Side-chain substitutions in a nanobody directed at a SPOR domain-containing protein

The target, a SPOR domain-containing protein from Hyphomicrobiales, was represented by the sequence MKAEKAAVPKAKDDQTASINSSNGALGYVAVLSSQKTRVDALKAFADAQQKHPDVLGTKTPDVQEANLGDKGMWYRAVVGPPGSREAAANLCGQLKSAGYNGCWVSAY

The starting binder was a nanobody with the sequence QVQLVESGGGLVQPGGSLRLSCAASGSSFIIYLMGWYRQAPGEQRESVASMIIGAPAVYADSVKGRFTISRDNAKNTVALQMNSLKPEDTAVYYCHAFGIYGRKNRQYWGQGTQVTVSS

Computed backbone of the complex, before any changes:
Amino acid sequence: MKAEKAAVPKAKDDQTASINSSNGALGYVAVLSSQKTRVDALKAFADAQQKHPDVLGTKTPDVQEANLGDKGMWYRAVVGPPGSREAAANLCGQLKSAGYNGCWVSAY
Amino acid sequence: QVQLVESGGGLVQPGGSLRLSCAASGSSFIIYLMGWYRQAPGEQRESVASMIIGAPAVYADSVKGRFTISRDNAKNTVALQMNSLKPEDTAVYYCHAFGIYGRKNRQYWGQGTQVTVSS
């Protein structure tokens, strides 16, 4: 028989918490890691860039602040400059193929 | 706001040396990272060397052992000593900085200085 299911909005984790999220208006970035300080985020970028120059050698570091509510303020090492979502996804795929795990795409 | 000013480029023979210098000027800023990128004709700009406050310098493999970056955090200056220069080092060299201005993360670029290594 028919099963009818009025699809309800699938409550996905689309919350970028209490931040100044800009739904991709400023582009997208690959996120390499999350750290407790800006300096540590920059170190994480530099380490990744040194280990994967074929992917990251032409890229610049940036830091995205993320307020995770009860978990506090975090600093994400992101690959600058912001670009298309596809470009950020392709970059994460290249990093994964090179052995870097944990890359994901965020709106900038 | 922050402004980066480079100097020290020029024409040199293979095996020669040059020293690039970059000074960051402005007010109410903290610079966490300073470094150098370069761009050869027809190529993308690529990282050469960088220094983060409190961390060892990081170098591209192609320049390790030949180039030395140094930084004076009190003056927000960075220098790149380039020894044993090769024709493939020919490029425009850009000073780069990442820091905080107005409580926001900022990136800064110099105008570039030409380095030409030719017989």

The site comprised a helical face of the target, from R38 to Q50, and a neighbouring stretch from G57 into the strand at P61, D62 and V63. The nanobody's first two binding loops, CDR1 and CDR2, met the helix, CDR3 covered the strand and target R38, and the framework lay along target G57 to T60. Numbering is sequential along each chain, and residues below belong to the binder unless labelled as the target's. All structures and binding effects described here were predicted computationally; none was measured. Each mutant was compared with its parent, the best design at that point.

The predicted outcome of G54P, H96Y and F98S for engagement of the target was a large loss. In the parent, H96 rested on target P61, F98 lay against target L42, D62 and V63, and G54 grazed target K43. The mutant could not be placed reliably, so damage to the CDR3 packing was only a plausible explanation.

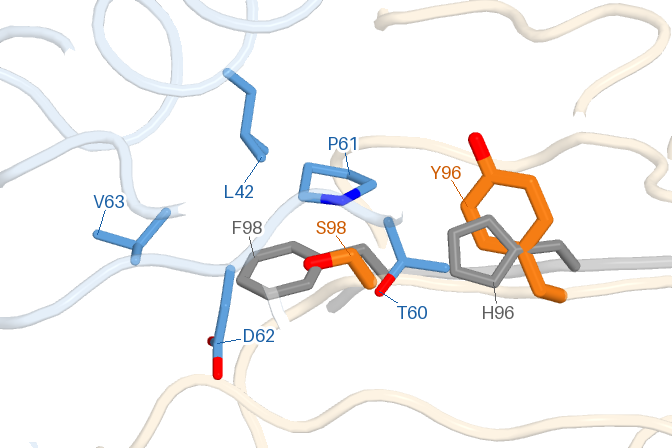
F98S and H96Y near target L42 and T60 to V63, with old side chains in gray, new ones in orange and target residues in blue. The close-ups each come from a single predicted structure, whose polar contacts are dashed; the text follows the consensus of the predictions, so the two can differ.

The Y32D, A57G and V58R mutant was expected to bind more avidly than the parent. Y32 had packed against target R38, V39 and L42, whereas D32 kept target L42 and formed a salt bridge with target R38. R58 retained the valine's contacts with target A46 and Q50 and added a salt bridge to target D47. Position 57 made no lasting contact. Charge pairing probably helped, although no mutation was tested alone. This mutant became the parent.

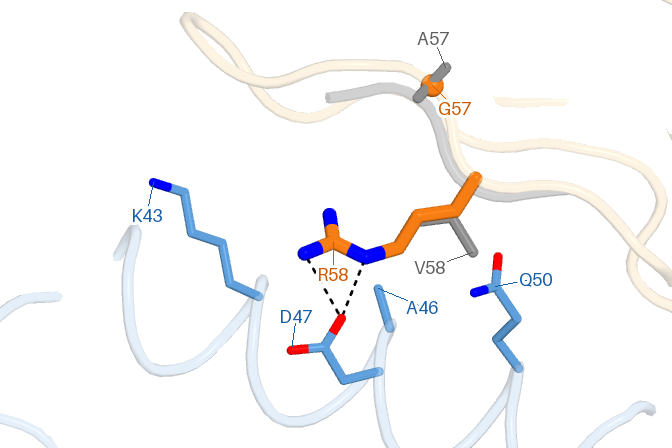
V58R and A57G near target K43, A46, D47 and Q50, with the old binder superposed on the new pose.

Put simply, G99N, I100V and K104R left the binder predicted to stick about as before. V100 kept the isoleucine's contact with target R38 and reached target V63, while N99 and R104 contributed little contact. The loss of hydrogen bonds from N105 to target R38 and V63 may have offset the added packing.

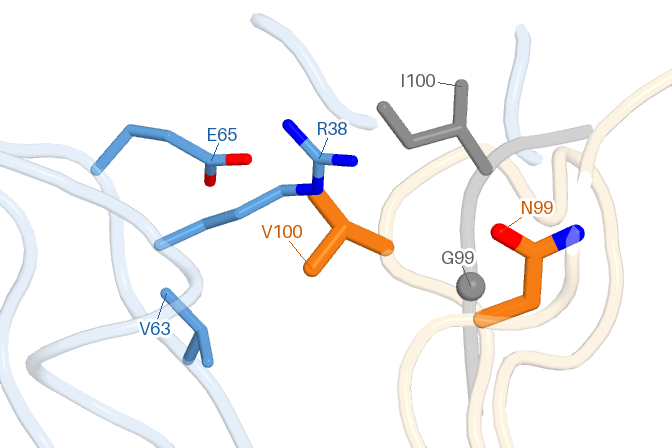
I100V and G99N near target R38, V63 and E65.

Once I52M, R58H and Y108S were introduced, the modelled interaction weakened greatly. I52 had lain against target L42 and K43, R58 had paired with target D47, and Y108 had lacked a stable partner. No dependable pose emerged, leaving the cause unresolved.

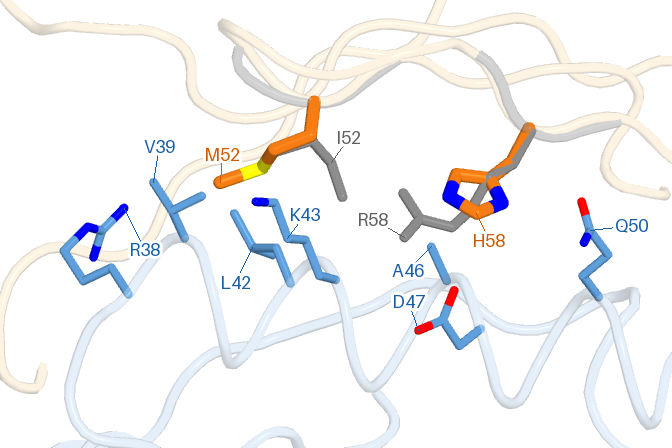
I52M and R58H near target L42, K43 and D47, with the mutant superposed on the parent's pose.

For S50Y with F98P, the computed outcome was a severe loss of binding, without a reliable pose. S50 had only brushed target A46. Proline removed the aromatic ring spanning target L42 and the strand, and may have distorted the CDR3 backbone, although the new tyrosine could also have contributed.

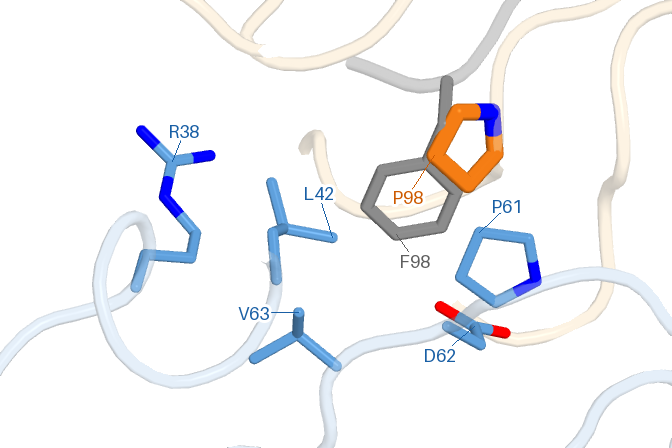
F98P near target L42 and P61 to V63.

The L33I, F98L and K104M mutant was predicted to bind less avidly than the parent. L98 kept target D62 but lost target L42 and V63, suggesting that leucine covered this largely nonpolar patch less well than phenylalanine. I33 added target P61 to its contact with target L42, and position 104 remained free. Contacts from R58 and Y59 to target Q50 also disappeared.

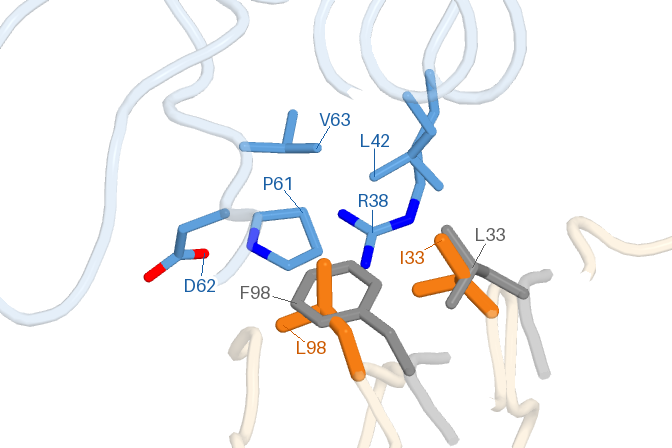
F98L and L33I near target L42 and P61 to V63.

In short, D32E, S50R and I100L were expected to leave the binder holding about as tightly. The longer acid E32 preserved the salt bridge to target R38, against which L100 also packed. R50 hydrogen-bonded to target Q49, which serine had not done, but no net benefit followed.

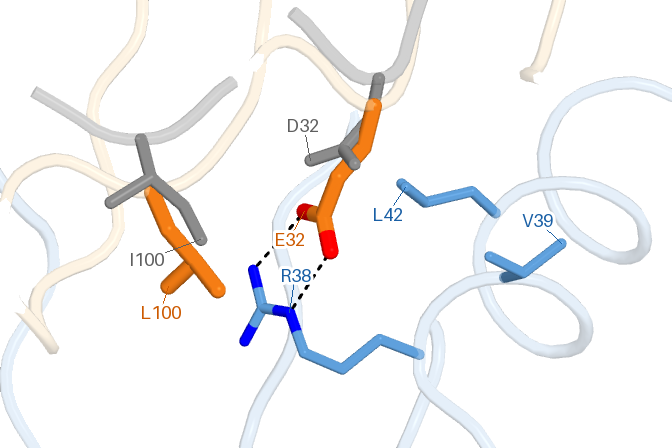
D32E and I100L near target R38, V39 and L42.

With A55Q, R106V and Y108A in place, the predicted interaction persisted essentially unaltered. Q55 packed against target K43, which alanine had only skimmed, while L33 lost its packing on target L42. Positions 106 and 108 had no stable contacts before or after, which probably explained their tolerance.

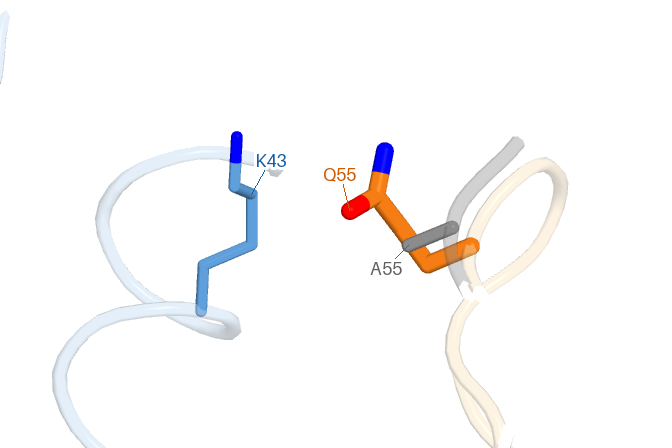
A55Q beside target K43.

The computed outcome of I52V and Q107N was an improvement in binding. The smaller V52 still packed against target L42 and K43, and N107 hydrogen-bonded to the backbone of target P61, a residue the glutamine had scarcely reached in the parent. A55, R58 and K64 gained packing on target K43, D47 and Q50, respectively. The shorter side chains may have let the surfaces settle together, though their effects were not separated. This mutant became the parent.

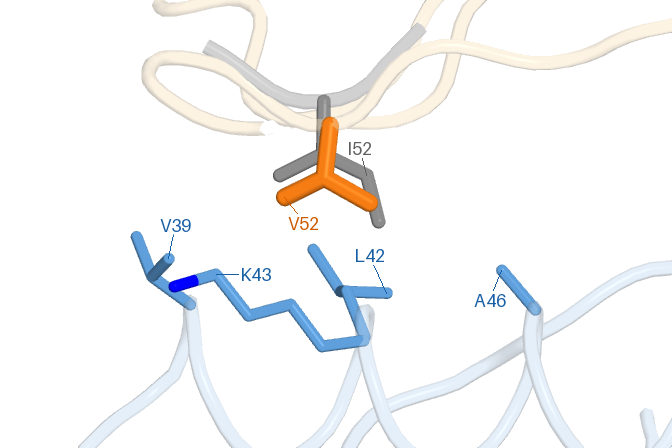
I52V near target V39, L42, K43 and A46.

The L33I, V52I and F98W mutant was expected to bind far less avidly. I33 packed on target L42 and P61, and I52 kept the valine's partners. W98 retained the phenylalanine's contacts, adding target R38 and a hydrogen bond to the backbone of target P61. However, the binder shifted, and framework residues Y37 and S47 lost their contacts with target Q49. The larger ring may have gained local contacts at the expense of the overall fit.

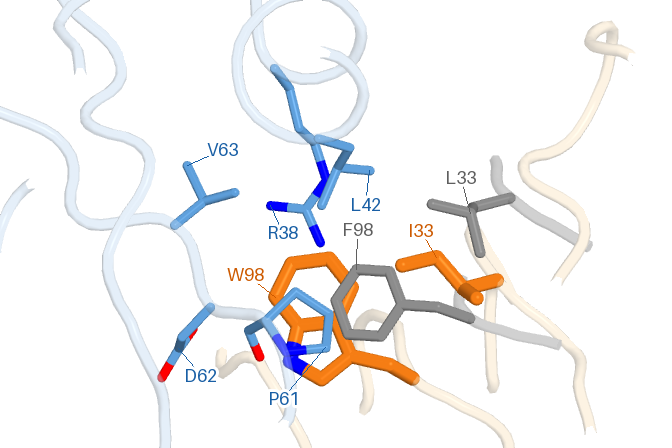
F98W and L33I near target R38, L42 and P61 to V63.

Put simply, F98L, I100F and K104E made the binder stick less tightly in the prediction. L98 held target L42 and P61 but gave up target D62 and V63, again suggesting incomplete coverage. F100 stayed on target R38, and E104 lost the lysine's glancing contact with target T16.

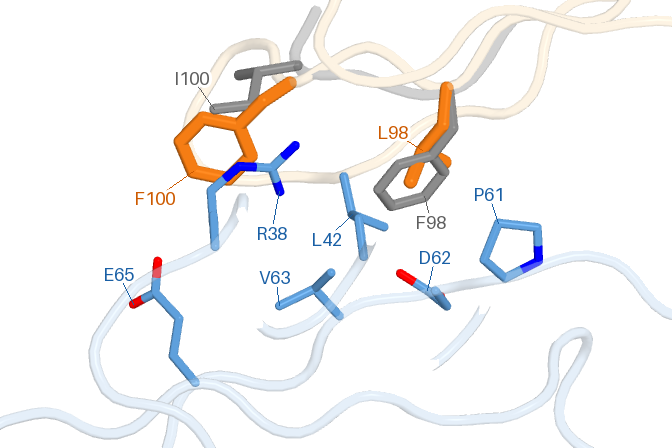
F98L and I100F near target R38, L42 and P61 to V63.

Once I53V, R58L and Y59S were introduced, the modelled interaction remained about as strong. Position 53 still grazed target V39. L58 packed only on target A46, so the salt bridge to target D47 appeared dispensable here. The backbone hydrogen bond to target Q50 passed from position 59 to A60, perhaps in compensation.

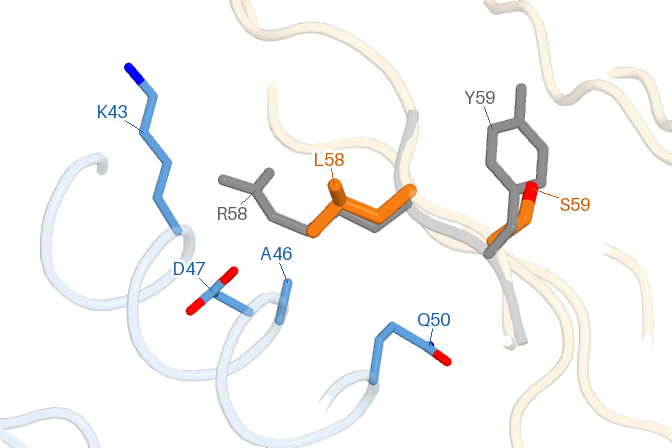
R58L and Y59S near target K43, A46, D47 and Q50.

The predicted outcome of I100Q and R106Y was no appreciable change in binding. Glutamine packed against target R38 as isoleucine had, suggesting that this contact did not require a nonpolar residue. Position 106 still lacked a stable partner.

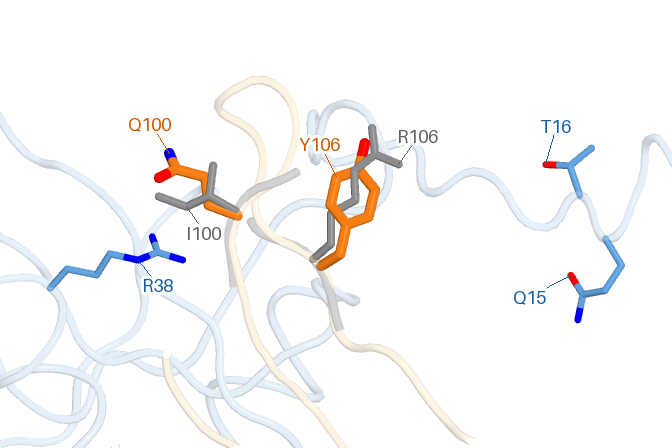
R106Y and I100Q near target Q15, T16 and R38.

The I53V and F98T mutant was computed to bind far less avidly than the parent. V53 packed more fully on target V39, but T98 reached only target L42 and P61, and N105 lost its hydrogen bond to the backbone of target V63. Since I53V had appeared in a neutral mutant, the small, polar threonine was the likelier cause.

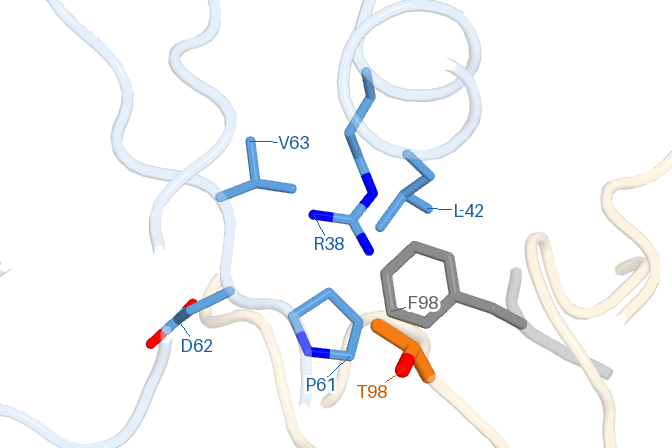
F98T near target L42 and P61 to V63.

In plain terms, H96R and R106H were predicted to loosen the binder's hold greatly. Position 96 moved from target P61 to target T60, while position 106 remained free. The pose shifted, and both F98 and N107 lost their contacts with target P61. The long, charged arginine probably disturbed the seating of CDR3 on the strand.

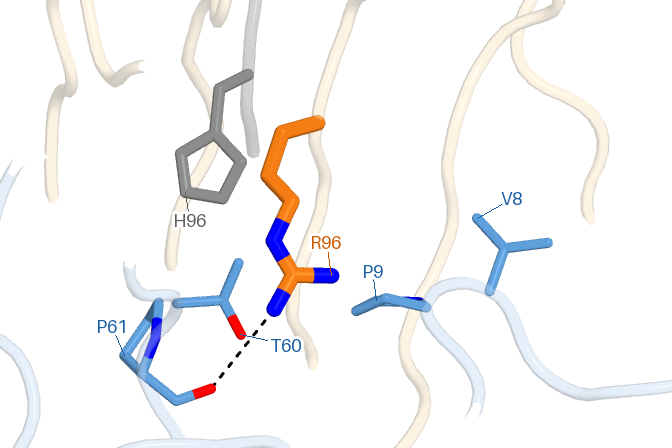
H96R near target T60 and P61.

After Y59F, R106Y and N107G were introduced, the predicted binding strength was little changed, although the pose moved. G107 exchanged the asparagine's hydrogen bond to target P61 for a backbone bond to target Q15, which Y106 also brushed. F59 lost the tyrosine's backbone bond to target Q50, but new bonds to that residue from S47 and A60 may have compensated.

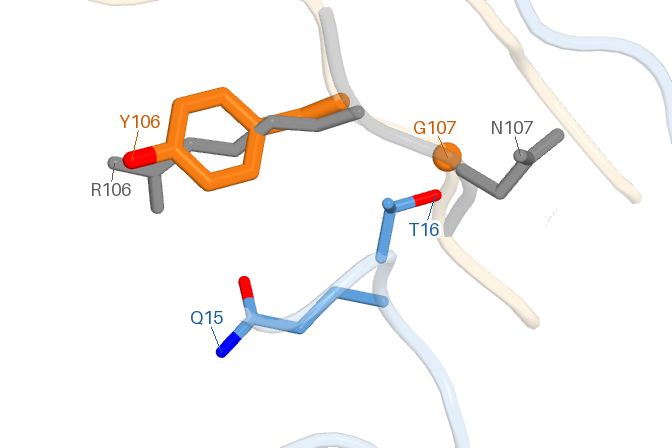
N107G and R106Y near target Q15 and T16, with the old binder superposed on the new pose.

For I100V, K104G and R106M, the computed outcome was essentially unchanged binding. The packing of position 100 on target R38 and the light touch of position 104 on target T16 both vanished, and position 106 stayed unengaged. These side chains thus appeared to contribute little.

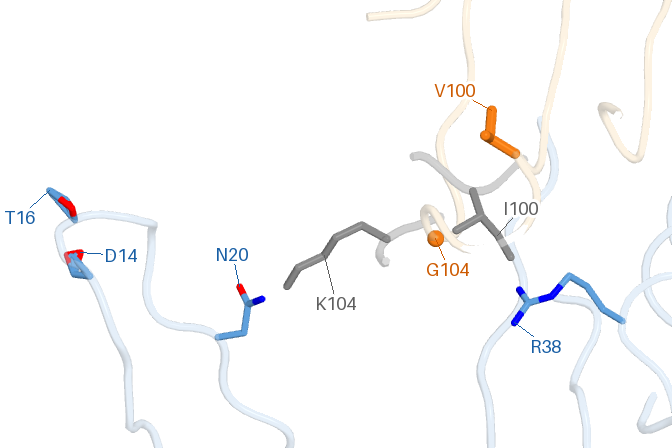
K104G and I100V near target T16 and R38.

The L33M, S50T and R106K mutant was expected to bind much as the parent did. M33 packed on target L42 and P61, where leucine had only grazed the former. T50 skimmed the helix, as serine had, and K106 found no partner. The added packing brought no evident advantage.

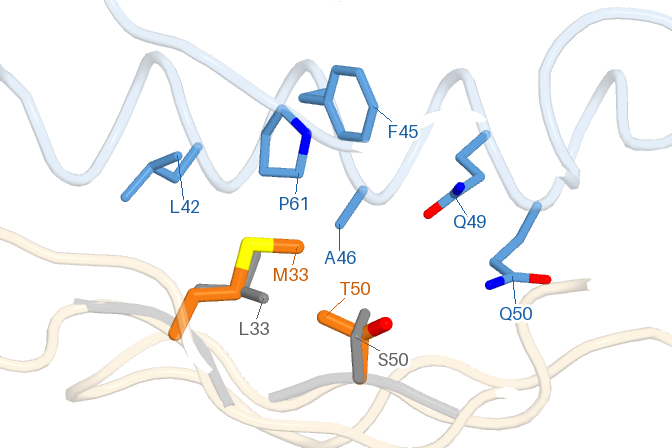
L33M and S50T near target L42, A46, Q49, Q50 and P61.

Put simply, I53M and R58H left the binder predicted to stick about as tightly. M53 still brushed target V39, while H58 packed on target A46 and D47 without the arginine's salt bridge. As the pose shifted, S47 and A60 replaced Y59 and K64 as partners of target Q50, possibly balancing the loss.

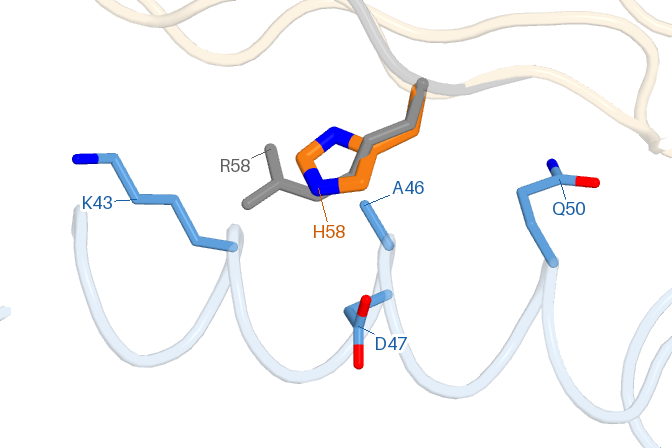
R58H near target K43, A46, D47 and Q50, with the old binder superposed on the new pose.

The best design overall carried Y32D, A57G and V58R together with I52V and Q107N. Its interface was modelled with confidence, and it was predicted to bind far better than the starting nanobody. Its sequence was QVQLVESGGGLVQPGGSLRLSCAASGSSFIIDLMGWYRQAPGEQRESVASMVIGAPGRYADSVKGRFTISRDNAKNTVALQMNSLKPEDTAVYYCHAFGIYGRKNRNYWGQGTQVTVSS

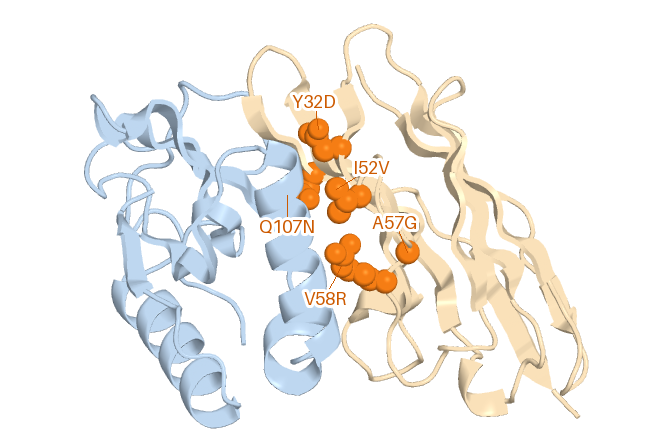
The final complex, with the target in pale blue, the binder in pale orange and side chains differing from the start as orange spheres.

Taken together, the predictions favoured phenylalanine at binder position 98, spanning target L42 and P61 to V63, with histidine beside it at 96. Every mutant that altered either fared worse, although each carried other mutations too. Around this core they favoured an acid at 32 facing target R38, a compact nonpolar residue at 52 against target L42 and K43, and asparagines at 105 and 107 bonding to the strand's backbone, though 105 was never varied and one neutral mutant had glycine at 107. Arginine at 58 complemented target D47, but leucine and histidine, which also packed on target A46, appeared in neutral mutants. Positions 53, 100, 104 and 106 accepted varied side chains. The changes to avoid were shrinking or enlarging the ring at 98, placing a larger residue at 96, and adding local contacts at the cost of the framework's hold on target Q49.